How can a small helical protein hold on to a row of strands where nonpolar patches lie among long, positively charged side chains? That is the problem posed by this site on a GIY-YIG nuclease family protein from the Bacteroidota/Chlorobiota group. All structures and binding outcomes here come from a model, and none has been measured.

Target: MNSGTYQLYIHVKKDLKIKVGSLGVCFFPKGLYNYTGSAMKNLEQRIARHKSKVKKIHWHIDYLLTSKSTEIIKVRKYPSTERKECYYNQKMTRKKGAFIPVKGFGSSDCRECESHLVGIR

Starting binder, a 90-residue minibinder: MLSLKEIAVKYFKKFLKIAKRRKKAGKLTDSEQFILEIVQLFMLLIKEGESTEEELREMIKVVVAKYKKQKNKEIKELGKEMEKDLKKNQ

A model of the two together, with the target as the first chain:
């Protein structure tokens, strides 16, 4: 099955200040983050694209991942024919020490989540 | 023969001991601190019990690469030993 929800665990190696599309200048303290997304087609290709530093910017996450100061350290996949990214993201936001660095990050299609990028402490 | 889970836990625990000692001595580098955070996260994920064999192999490979790049000889050797055990598991 090449569809489902995925989570990227991202290491931000230093404090970053980046303009993220219409969200404006955003601040990302150094540390560990989880990003939740879904791909209903070509899941493996989507994940491979996230790992590339050279690509056209399409999503909020692209602004962060193309920085040389970030690294994906783990990918978790949840194969499914249904979109479950809000469910998995909410599990991350409820963990002790979770924080939201940027409101509205990657969540434009999800009315239940403040952000799909969650800081891990 | 050690399982992937056993390999991960063995070498993550050994690193945690080294990092604790170095932190108490005021010698923990920024690079070592980042590895500590990654290892603590990976230990938590393994404890949750949902890691696949593919995920365990990737965690081990990430950590082996990071240990082997350290200037501290004890940590570098830990990476080499961990890599050897990973190869035996194939």
């Amino acid at each position: 099955m090449n569809s489902g929800t995925y989570q990227l665990y991202i290491h931000v190696k230093k404090d970053l200040k980046i303009k993220v599309g219409s969200l404006g200048v955003c601040f990302f303290p150094k540390g560990l983050y989880n990003y939740t997304g879904s791909a209903m087609k070509n899941l493996e290709q989507r994940i491979a694209r996230h790992k590339s530093k050279v690509k056209k910017i399409h999503w909020h996450i692209d602004y962060l991942l193309t920085s040389k100061s970030t690294e994906i350290i783990k990918v978790r996949k949840y194969p499914s024919t249904e979109r479950k990214e809000c469910y998995y993201n909410q599990k991350m936001t409820r963990k002790k020490g979770a924080f939201i660095p940027v409101k509205g990050f990657g969540s434009s299609d999800c009315r239940e989540c403040e952000s799909h990028l969650v800081g891990i402490r | 023969m050690l399982s992937l889970k056993e390999i991960a836990v063995k070498y993550f625990k050994k690193f945690l001991k080294i990092a604790k000692r170095r932190k108490k001595a005021g010698k923990l580098t920024d690079s070592e601190q980042f590895i500590l955070e990654i290892v603590q996260l990976f230990m938590l994920l393994i404890k949750e019990g949902e890691s696949t064999e593919e995920e365990l192999r990737e965690m081990i490979k990430v950590v082996v690469a990071k240990y082997k790049k350290q200037k501290n000889k004890e940590i570098k050797e830990l990476g080499k030993e961990m890599e050897k055990d990973l190869k035996k598991n194939q």

The binder meets the target through helices 2 and 3. Below, replaced residues belong to the binder, and the partners they touch belong to the target. Each trial is compared with the parent, the best design so far.

## Trial 1

Problem: On helix 2, Phe34 rests against the target's His11 and Lys13, while Glu37 grazes Leu32. What comes of asparagine in place of Phe34 and methionine in place of Glu37?

Solution: The pair is predicted to improve binding greatly, and this design becomes the parent. Asn34 packs against His11 and hydrogen-bonds to Lys30, while Met37 lies against Gly31. A polar group probably suits the lysine's surroundings, though neither substitution is tested alone.

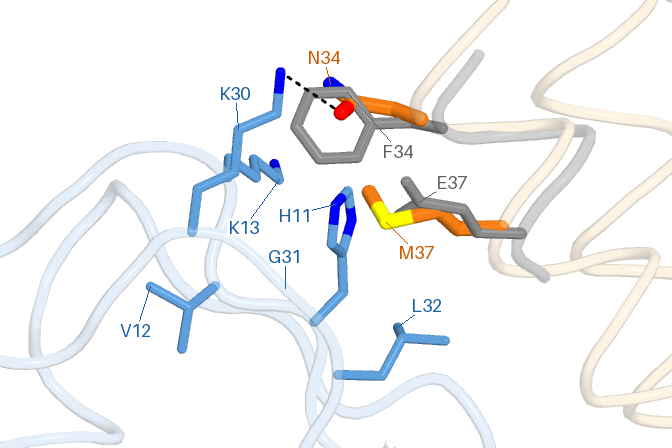
Asparagine in place of Phe34 and methionine in place of Glu37, with old side chains gray, new ones orange and target residues, including His11, Lys30 and Gly31, blue. Here and below, any dashes link polar atoms that lie close in one sampled model; the discussion ignores those that don't recur across predictions.

## Trial 2

Problem: Loop residue Glu50 brushes Arg76, and Glu54 on helix 3 forms a salt bridge with Lys77. What about aspartate in place of Glu50 and proline in place of Glu54?

Solution: The change is computed to be unfavorable, so the parent stays. Asp50 still brushes Arg76, but Pro54 has no lasting partner. Losing the Lys77 bridge may be the cost.

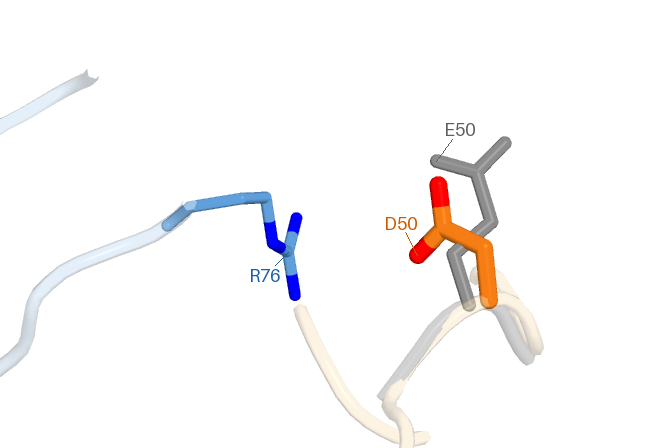
Aspartate in place of Glu50, beside target Arg76.

## Trial 3

Problem: Glu55 on helix 3 pairs with Lys74 and Arg76, and Glu50 lightly touches Arg76. What follows from leucine in place of Glu50 and methionine in place of Glu55?

Solution: This variant is predicted to bind far more weakly and is dropped. The model cannot place it reliably, perhaps because two acids facing a basic patch are gone.

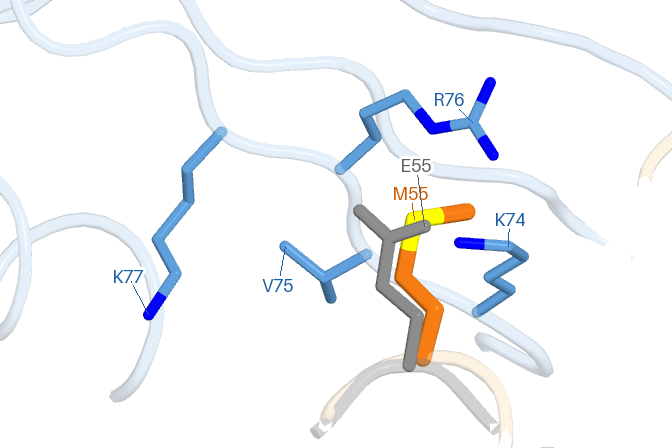
Methionine in place of Glu55, laid onto the parent's pose near target Lys74 and Arg76.

## Trial 4

Problem: Neither Leu44 on helix 2 nor Tyr67 on helix 3 touches the target consistently. How do alanine in place of Leu44 and leucine in place of Tyr67 fare?

Solution: Predicted binding is essentially unchanged, and the parent stays. The new residues also lack lasting partners, which likely explains the indifference.

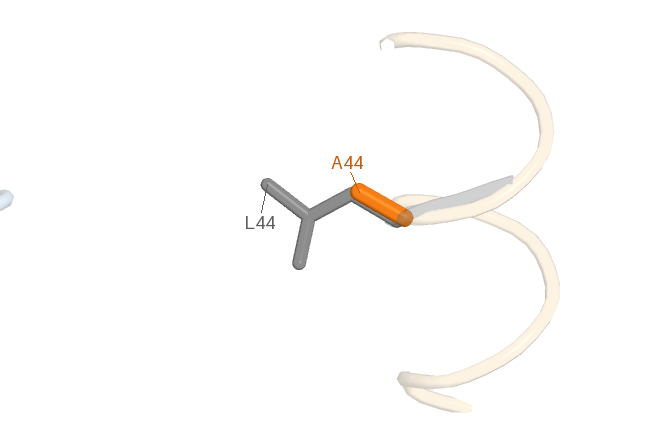
Alanine in place of Leu44, with no target residue close enough to draw.

## Trial 5

Problem: Glu50 skims Arg76, and Met59 on helix 3 leans on Lys74. What happens with lysine in place of Glu50 and phenylalanine in place of Met59?

Solution: Together they are predicted to impair binding severely and are discarded. Phe59 still meets Lys74, but Lys50 sits near the target's Lys91, suggesting repulsion. Other contacts reshuffle, and the binder's Asn34 loses its bond to Lys30.

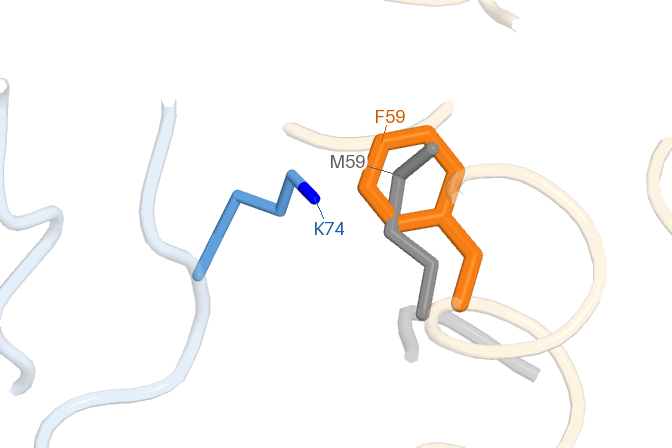
Phenylalanine in place of Met59, beside target Lys74.

## Trial 6

Problem: Ile38 on helix 2 covers His11 and Ile73, and Val62 on helix 3 also meets Ile73. What about glycine in place of Ile38 and methionine in place of Val62?

Solution: The design is predicted to bind more weakly and is set aside. Both new residues only graze Ile73. This nonpolar spot probably loses its snug cover, and glycine also tends to destabilize helices.

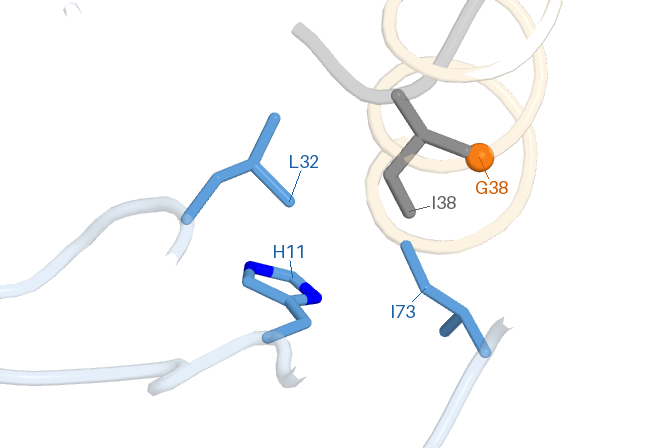
Glycine in place of Ile38, near target His11, Leu32 and Ile73.

## Trial 7

Problem: Leu45 on helix 2 contacts Tyr9 and Lys74. Glu58 on helix 3 rests on Lys74 and hydrogen-bonds to the Val75 backbone. What do glutamate in place of Leu45 and glutamine in place of Glu58 bring?

Solution: The pair is computed to be favorable and gives the new parent. Glu45 keeps the packing against Tyr9, hydrogen-bonds to it, and forms salt bridges with Lys74 and Arg76. Gln58 retains the old contacts, so the added polar bonds at 45 are the likelier cause.

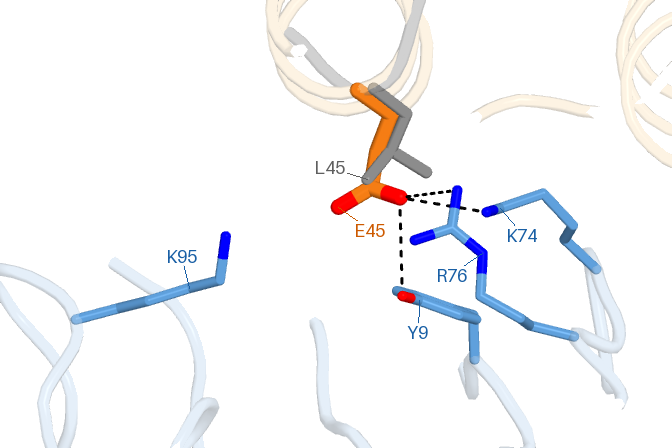
Glutamate in place of Leu45, among target Tyr9, Lys74 and Arg76.

## Trial 8

Problem: Asn34 lies against His11 and hydrogen-bonds to Lys30, while loop residue Ser51 brushes Arg76. How does the binder fare with aspartate in place of each?

Solution: It is predicted to bind more tightly and becomes the parent. Asp34 forms a salt bridge with Lys30. Asp51 bridges Lys74 and Arg76, while the binder's Glu55 trades Lys74 for the Lys77 backbone. Both new acids meet positive charges, plausibly sharing the gain.

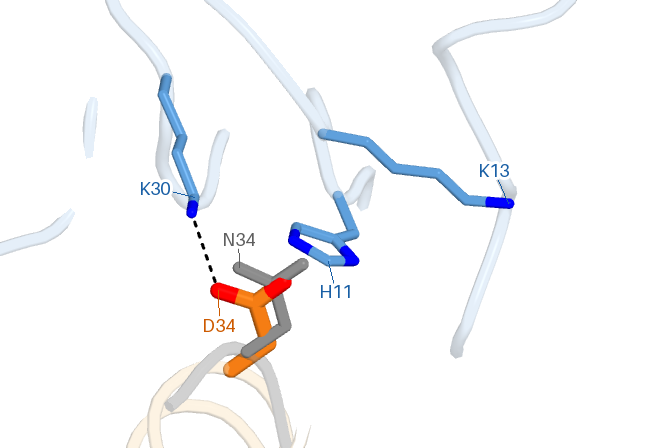
Aspartate in place of Asn34, near target His11, Lys13 and Lys30.

## Trial 9

Problem: Glu45 engages Tyr9, Lys74 and Arg76, and Glu50 skims Arg76 and Tyr78. What comes of tyrosine in place of Glu45 and aspartate in place of Glu50?

Solution: The change is computed to be roughly neutral, so the parent stays. Tyr45 hydrogen-bonds to Tyr9 and packs against all three former partners, perhaps offsetting the lost salt bridges. Asp50 remains marginal, and the binder's Glu48 lets go of Lys95.

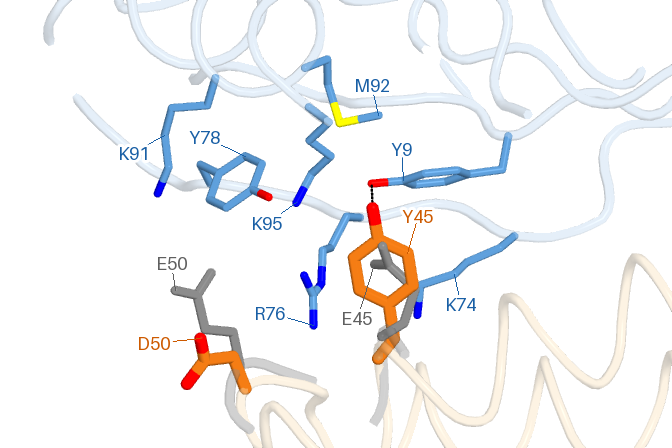
Tyrosine in place of Glu45 and aspartate in place of Glu50, near target Tyr9, Lys74, Arg76 and Tyr78.

## Trial 10

Problem: Glu45 reaches Tyr9, Lys74 and Arg76, while Glu55 holds Arg76 and the Lys77 backbone. What about aspartate in place of Glu45 and isoleucine in place of Glu55?

Solution: These substitutions are predicted to impair binding and are not kept. Asp45 retains only the Lys74 bridge, apparently too short for the rest. Ile55 packs against Lys74 and Arg76, but its side chain cannot form polar bonds.

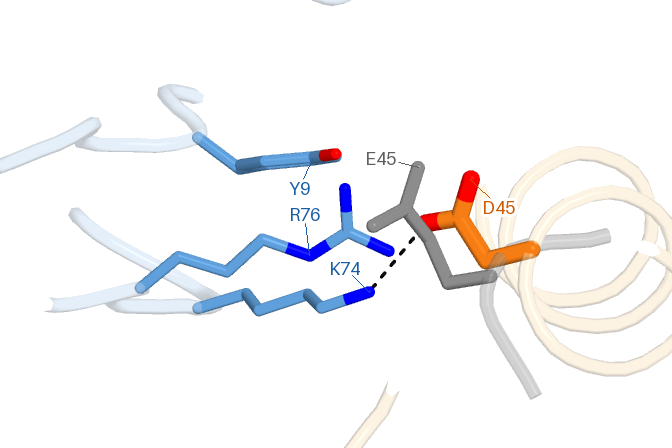
Aspartate in place of Glu45, near target Tyr9, Lys74 and Arg76.

## Trial 11

Problem: Met37 covers Gly31 and Leu32, and Gln58 meets Lys74 and Val75. What follows from glutamate in place of Met37 and aspartate in place of Gln58?

Solution: Predicted binding hardly moves, and the parent stays. Glu37 only grazes Leu32, and Asp58 has no lasting partner. The lost contacts may be dispensable, or offset as the binder's Ile38 settles against Leu32.

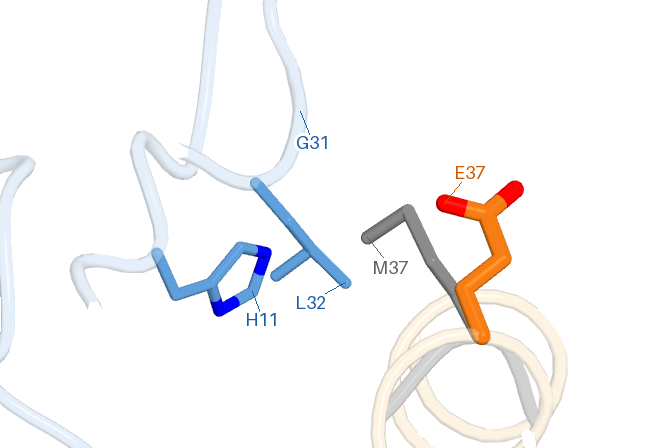
Glutamate in place of Met37, near target His11, Gly31 and Leu32.

## Trial 12

Problem: Asp34 pairs with Lys30, and Glu55 with Arg76. What happens with threonine in place of Asp34 and tyrosine in place of Glu55?

Solution: The result is computed to be strongly unfavorable and is dropped. Thr34 keeps contact with His11, and Tyr55 with Arg76 and the Lys77 backbone. Both salt bridges vanish, however, which probably accounts for much of the loss.

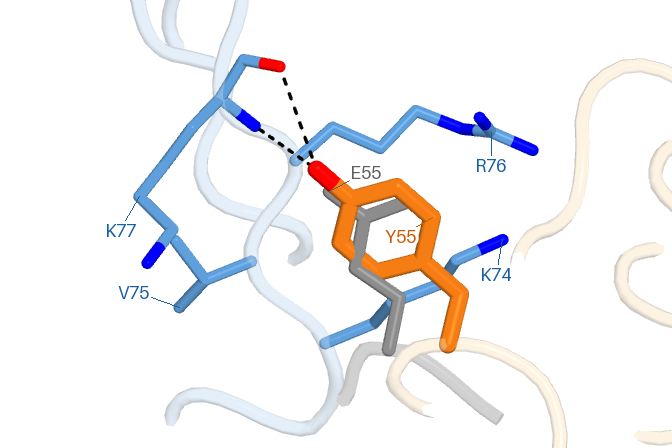
Tyrosine in place of Glu55, near target Lys74, Arg76 and Lys77.

## Trial 13

Problem: Asp34 engages His11 and Lys30, and Glu45 engages Tyr9, Lys74 and Arg76. How do tyrosine in place of Asp34 and lysine in place of Glu45 fare?

Solution: The variant is predicted to bind much more weakly, leaving the parent in place. No dependable pose emerges. Two acids are gone, and Lys45 would presumably face like charges.

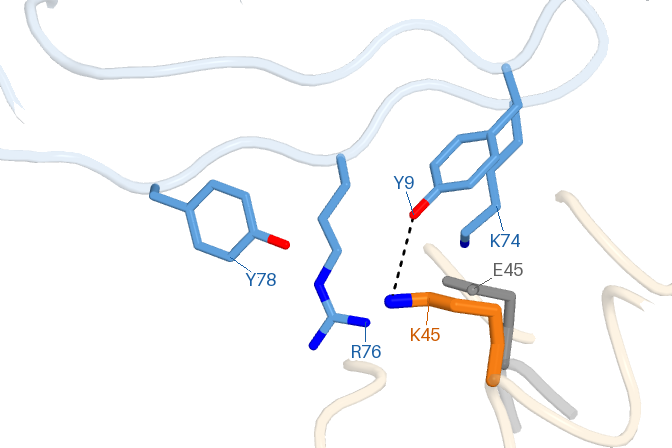
Lysine in place of Glu45, near target Tyr9, Lys74 and Arg76.

## Trial 14

Problem: Glu48 on helix 2 pairs with Lys95, and Met59 leans on Lys74. What about tryptophan in place of Glu48 and tyrosine in place of Met59?

Solution: The pair is computed to be unfavorable and is discarded. Trp48 only skims Arg76 and Lys91, Tyr59 stays against Lys74, and the binder's Gln58 loses its bond to Val75. Similar losses are tolerated in trials 9 and 11, so contacts alone do not settle the cause.

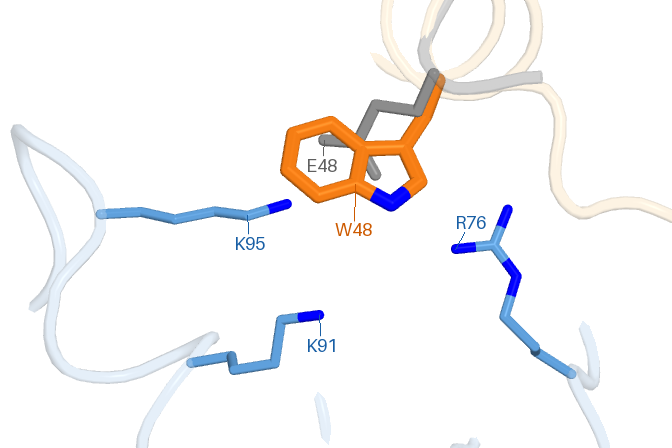
Tryptophan in place of Glu48, near target Arg76, Lys91 and Lys95.

## Trial 15

Problem: Asp34 pairs with Lys30, and Gln58 hydrogen-bonds to the Val75 backbone. What do lysine in place of Asp34 and leucine in place of Gln58 bring?

Solution: They are predicted to impair binding sharply, and the parent stays. Lys34 reaches the Lys13 backbone but loses Lys30, while Leu58 merely packs against Val75. Reversing a charge among lysines is the likelier culprit.

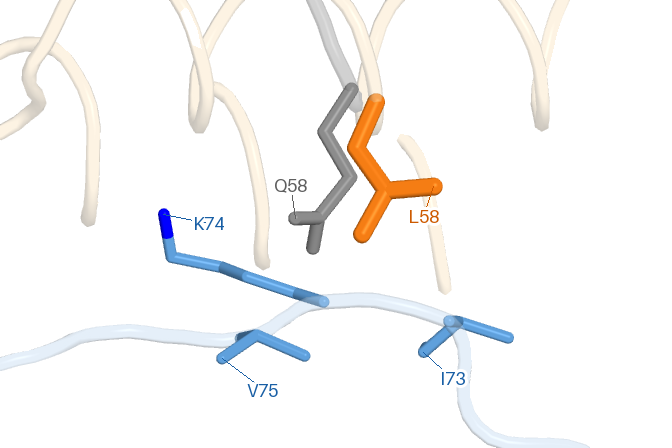
Leucine in place of Gln58, near target Ile73, Lys74 and Val75.

## Trial 16

Problem: Leu41 on helix 2 sits against Leu32 and Ile120, and Glu55 holds Arg76 and the Lys77 backbone. What comes of isoleucine in place of Leu41 and serine in place of Glu55?

Solution: This design is predicted to bind more weakly and is not kept. Ile41 preserves both contacts, whereas Ser55 just brushes Lys74 and Val75. That points to the shorter, uncharged residue at 55.

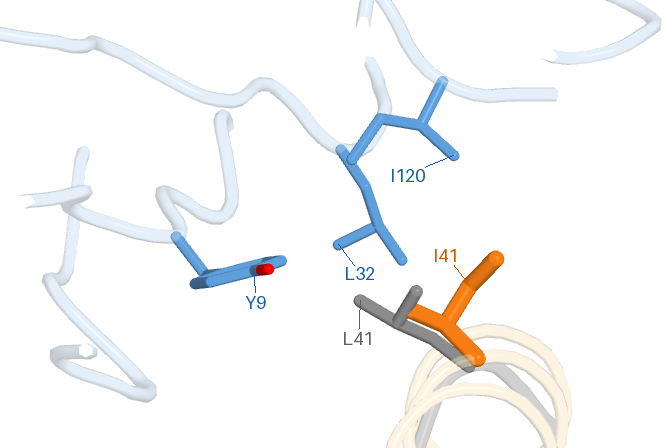
Isoleucine in place of Leu41, near target Tyr9, Leu32 and Ile120.

## Trial 17

Problem: Asp34 and Glu55 form salt bridges with Lys30 and Arg76, respectively. What follows from serine in place of Asp34 and glutamine in place of Glu55?

Solution: The change is computed to be unfavorable, so the parent stays. Both new residues only graze the old partners. Glutamine matches glutamate in length, suggesting that charge helps hold position 55 against the target.

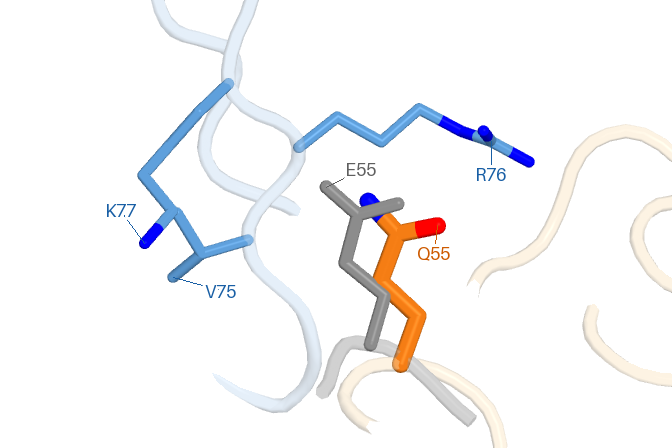
Glutamine in place of Glu55, near target Val75, Arg76 and Lys77.

## Trial 18

Problem: Asp51 bridges Lys74 and Arg76, and Glu55 also pairs with Arg76. How do threonine in place of Asp51 and arginine in place of Glu55 fare?

Solution: The variant is predicted to bind far more weakly and is dropped. The binder shifts: Thr51 has no lasting partner, Arg55 meets Lys74 and the Ile73 backbone, and Leu41 leaves the target's Leu32 and Ile120. The basic patch probably disfavors losing two acids and gaining a positive charge.

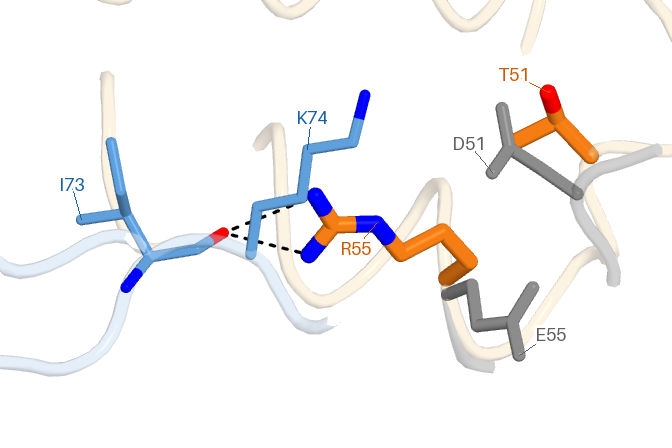
Arginine in place of Glu55 and threonine in place of Asp51, with the parent laid onto the new pose near target Ile73 and Lys74.

## Trial 19

Problem: Asp34 pairs with Lys30, and Lys66 on helix 3 with Glu71. What happens with tyrosine in place of Asp34 and arginine in place of Lys66?

Solution: The pair is computed to be highly unfavorable and is set aside. Tyr34 packs against His11 and Lys30 without a salt bridge. Arg66 keeps Glu71 and hydrogen-bonds to His11, but nears the positive Lys13. Both the lost bridge and repulsion may contribute.

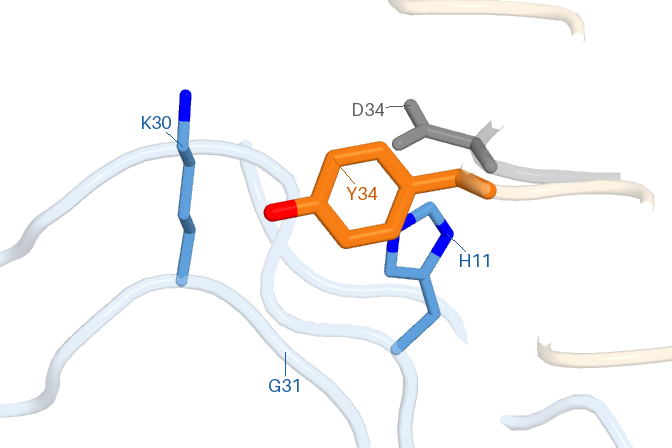
Tyrosine in place of Asp34, near target His11, Lys30 and Gly31.

## What this target wants

The best design comes from trial 8 and differs from the start by Asp34, Met37, Glu45, Asp51 and Gln58. It is predicted to bind far more tightly than the start, with a confidently modelled interface.

Final binder: MLSLKEIAVKYFKKFLKIAKRRKKAGKLTDSEQDILMIVQLFMLEIKEGEDTEEELRQMIKVVVAKYKKQKNKEIKELGKEMEKDLKKNQ

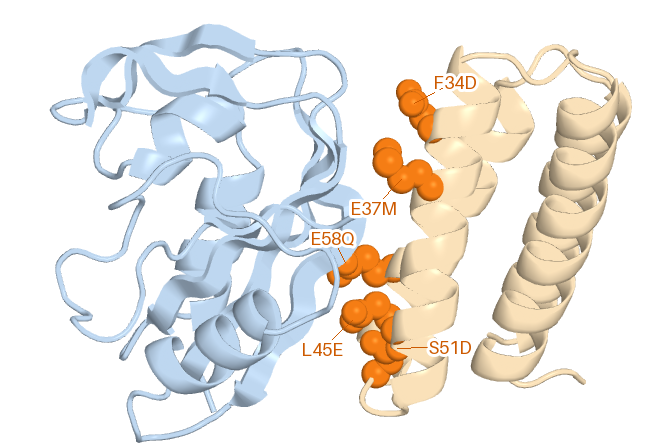
The final complex, with the target pale blue, the binder pale orange and side chains that differ from the start as orange spheres.

The predictions favor a nonpolar center bordered by acids. Binder residues Ile38, Phe42 and Val62 cover the target's Ile73, and Leu41 covers Leu32 and Ile120. Around them, the binder's Asp34 meets Lys30, Asp51 and Glu55 engage the Lys74 and Arg76 patch, and Glu54 meets Lys77. Binder position 45 appears to need enough reach to hydrogen-bond with the target's Tyr9, which glutamate and tyrosine both provide. Positions 37, 44, 58 and 67 look more tolerant.

The predictions argue against positive charges at binder positions 34, 45, 50 and 55, against removing the acids at 34 and 55, and against thinning the cover over the target's Ile73. Because substitutions come in pairs throughout, each single-position preference remains an inference.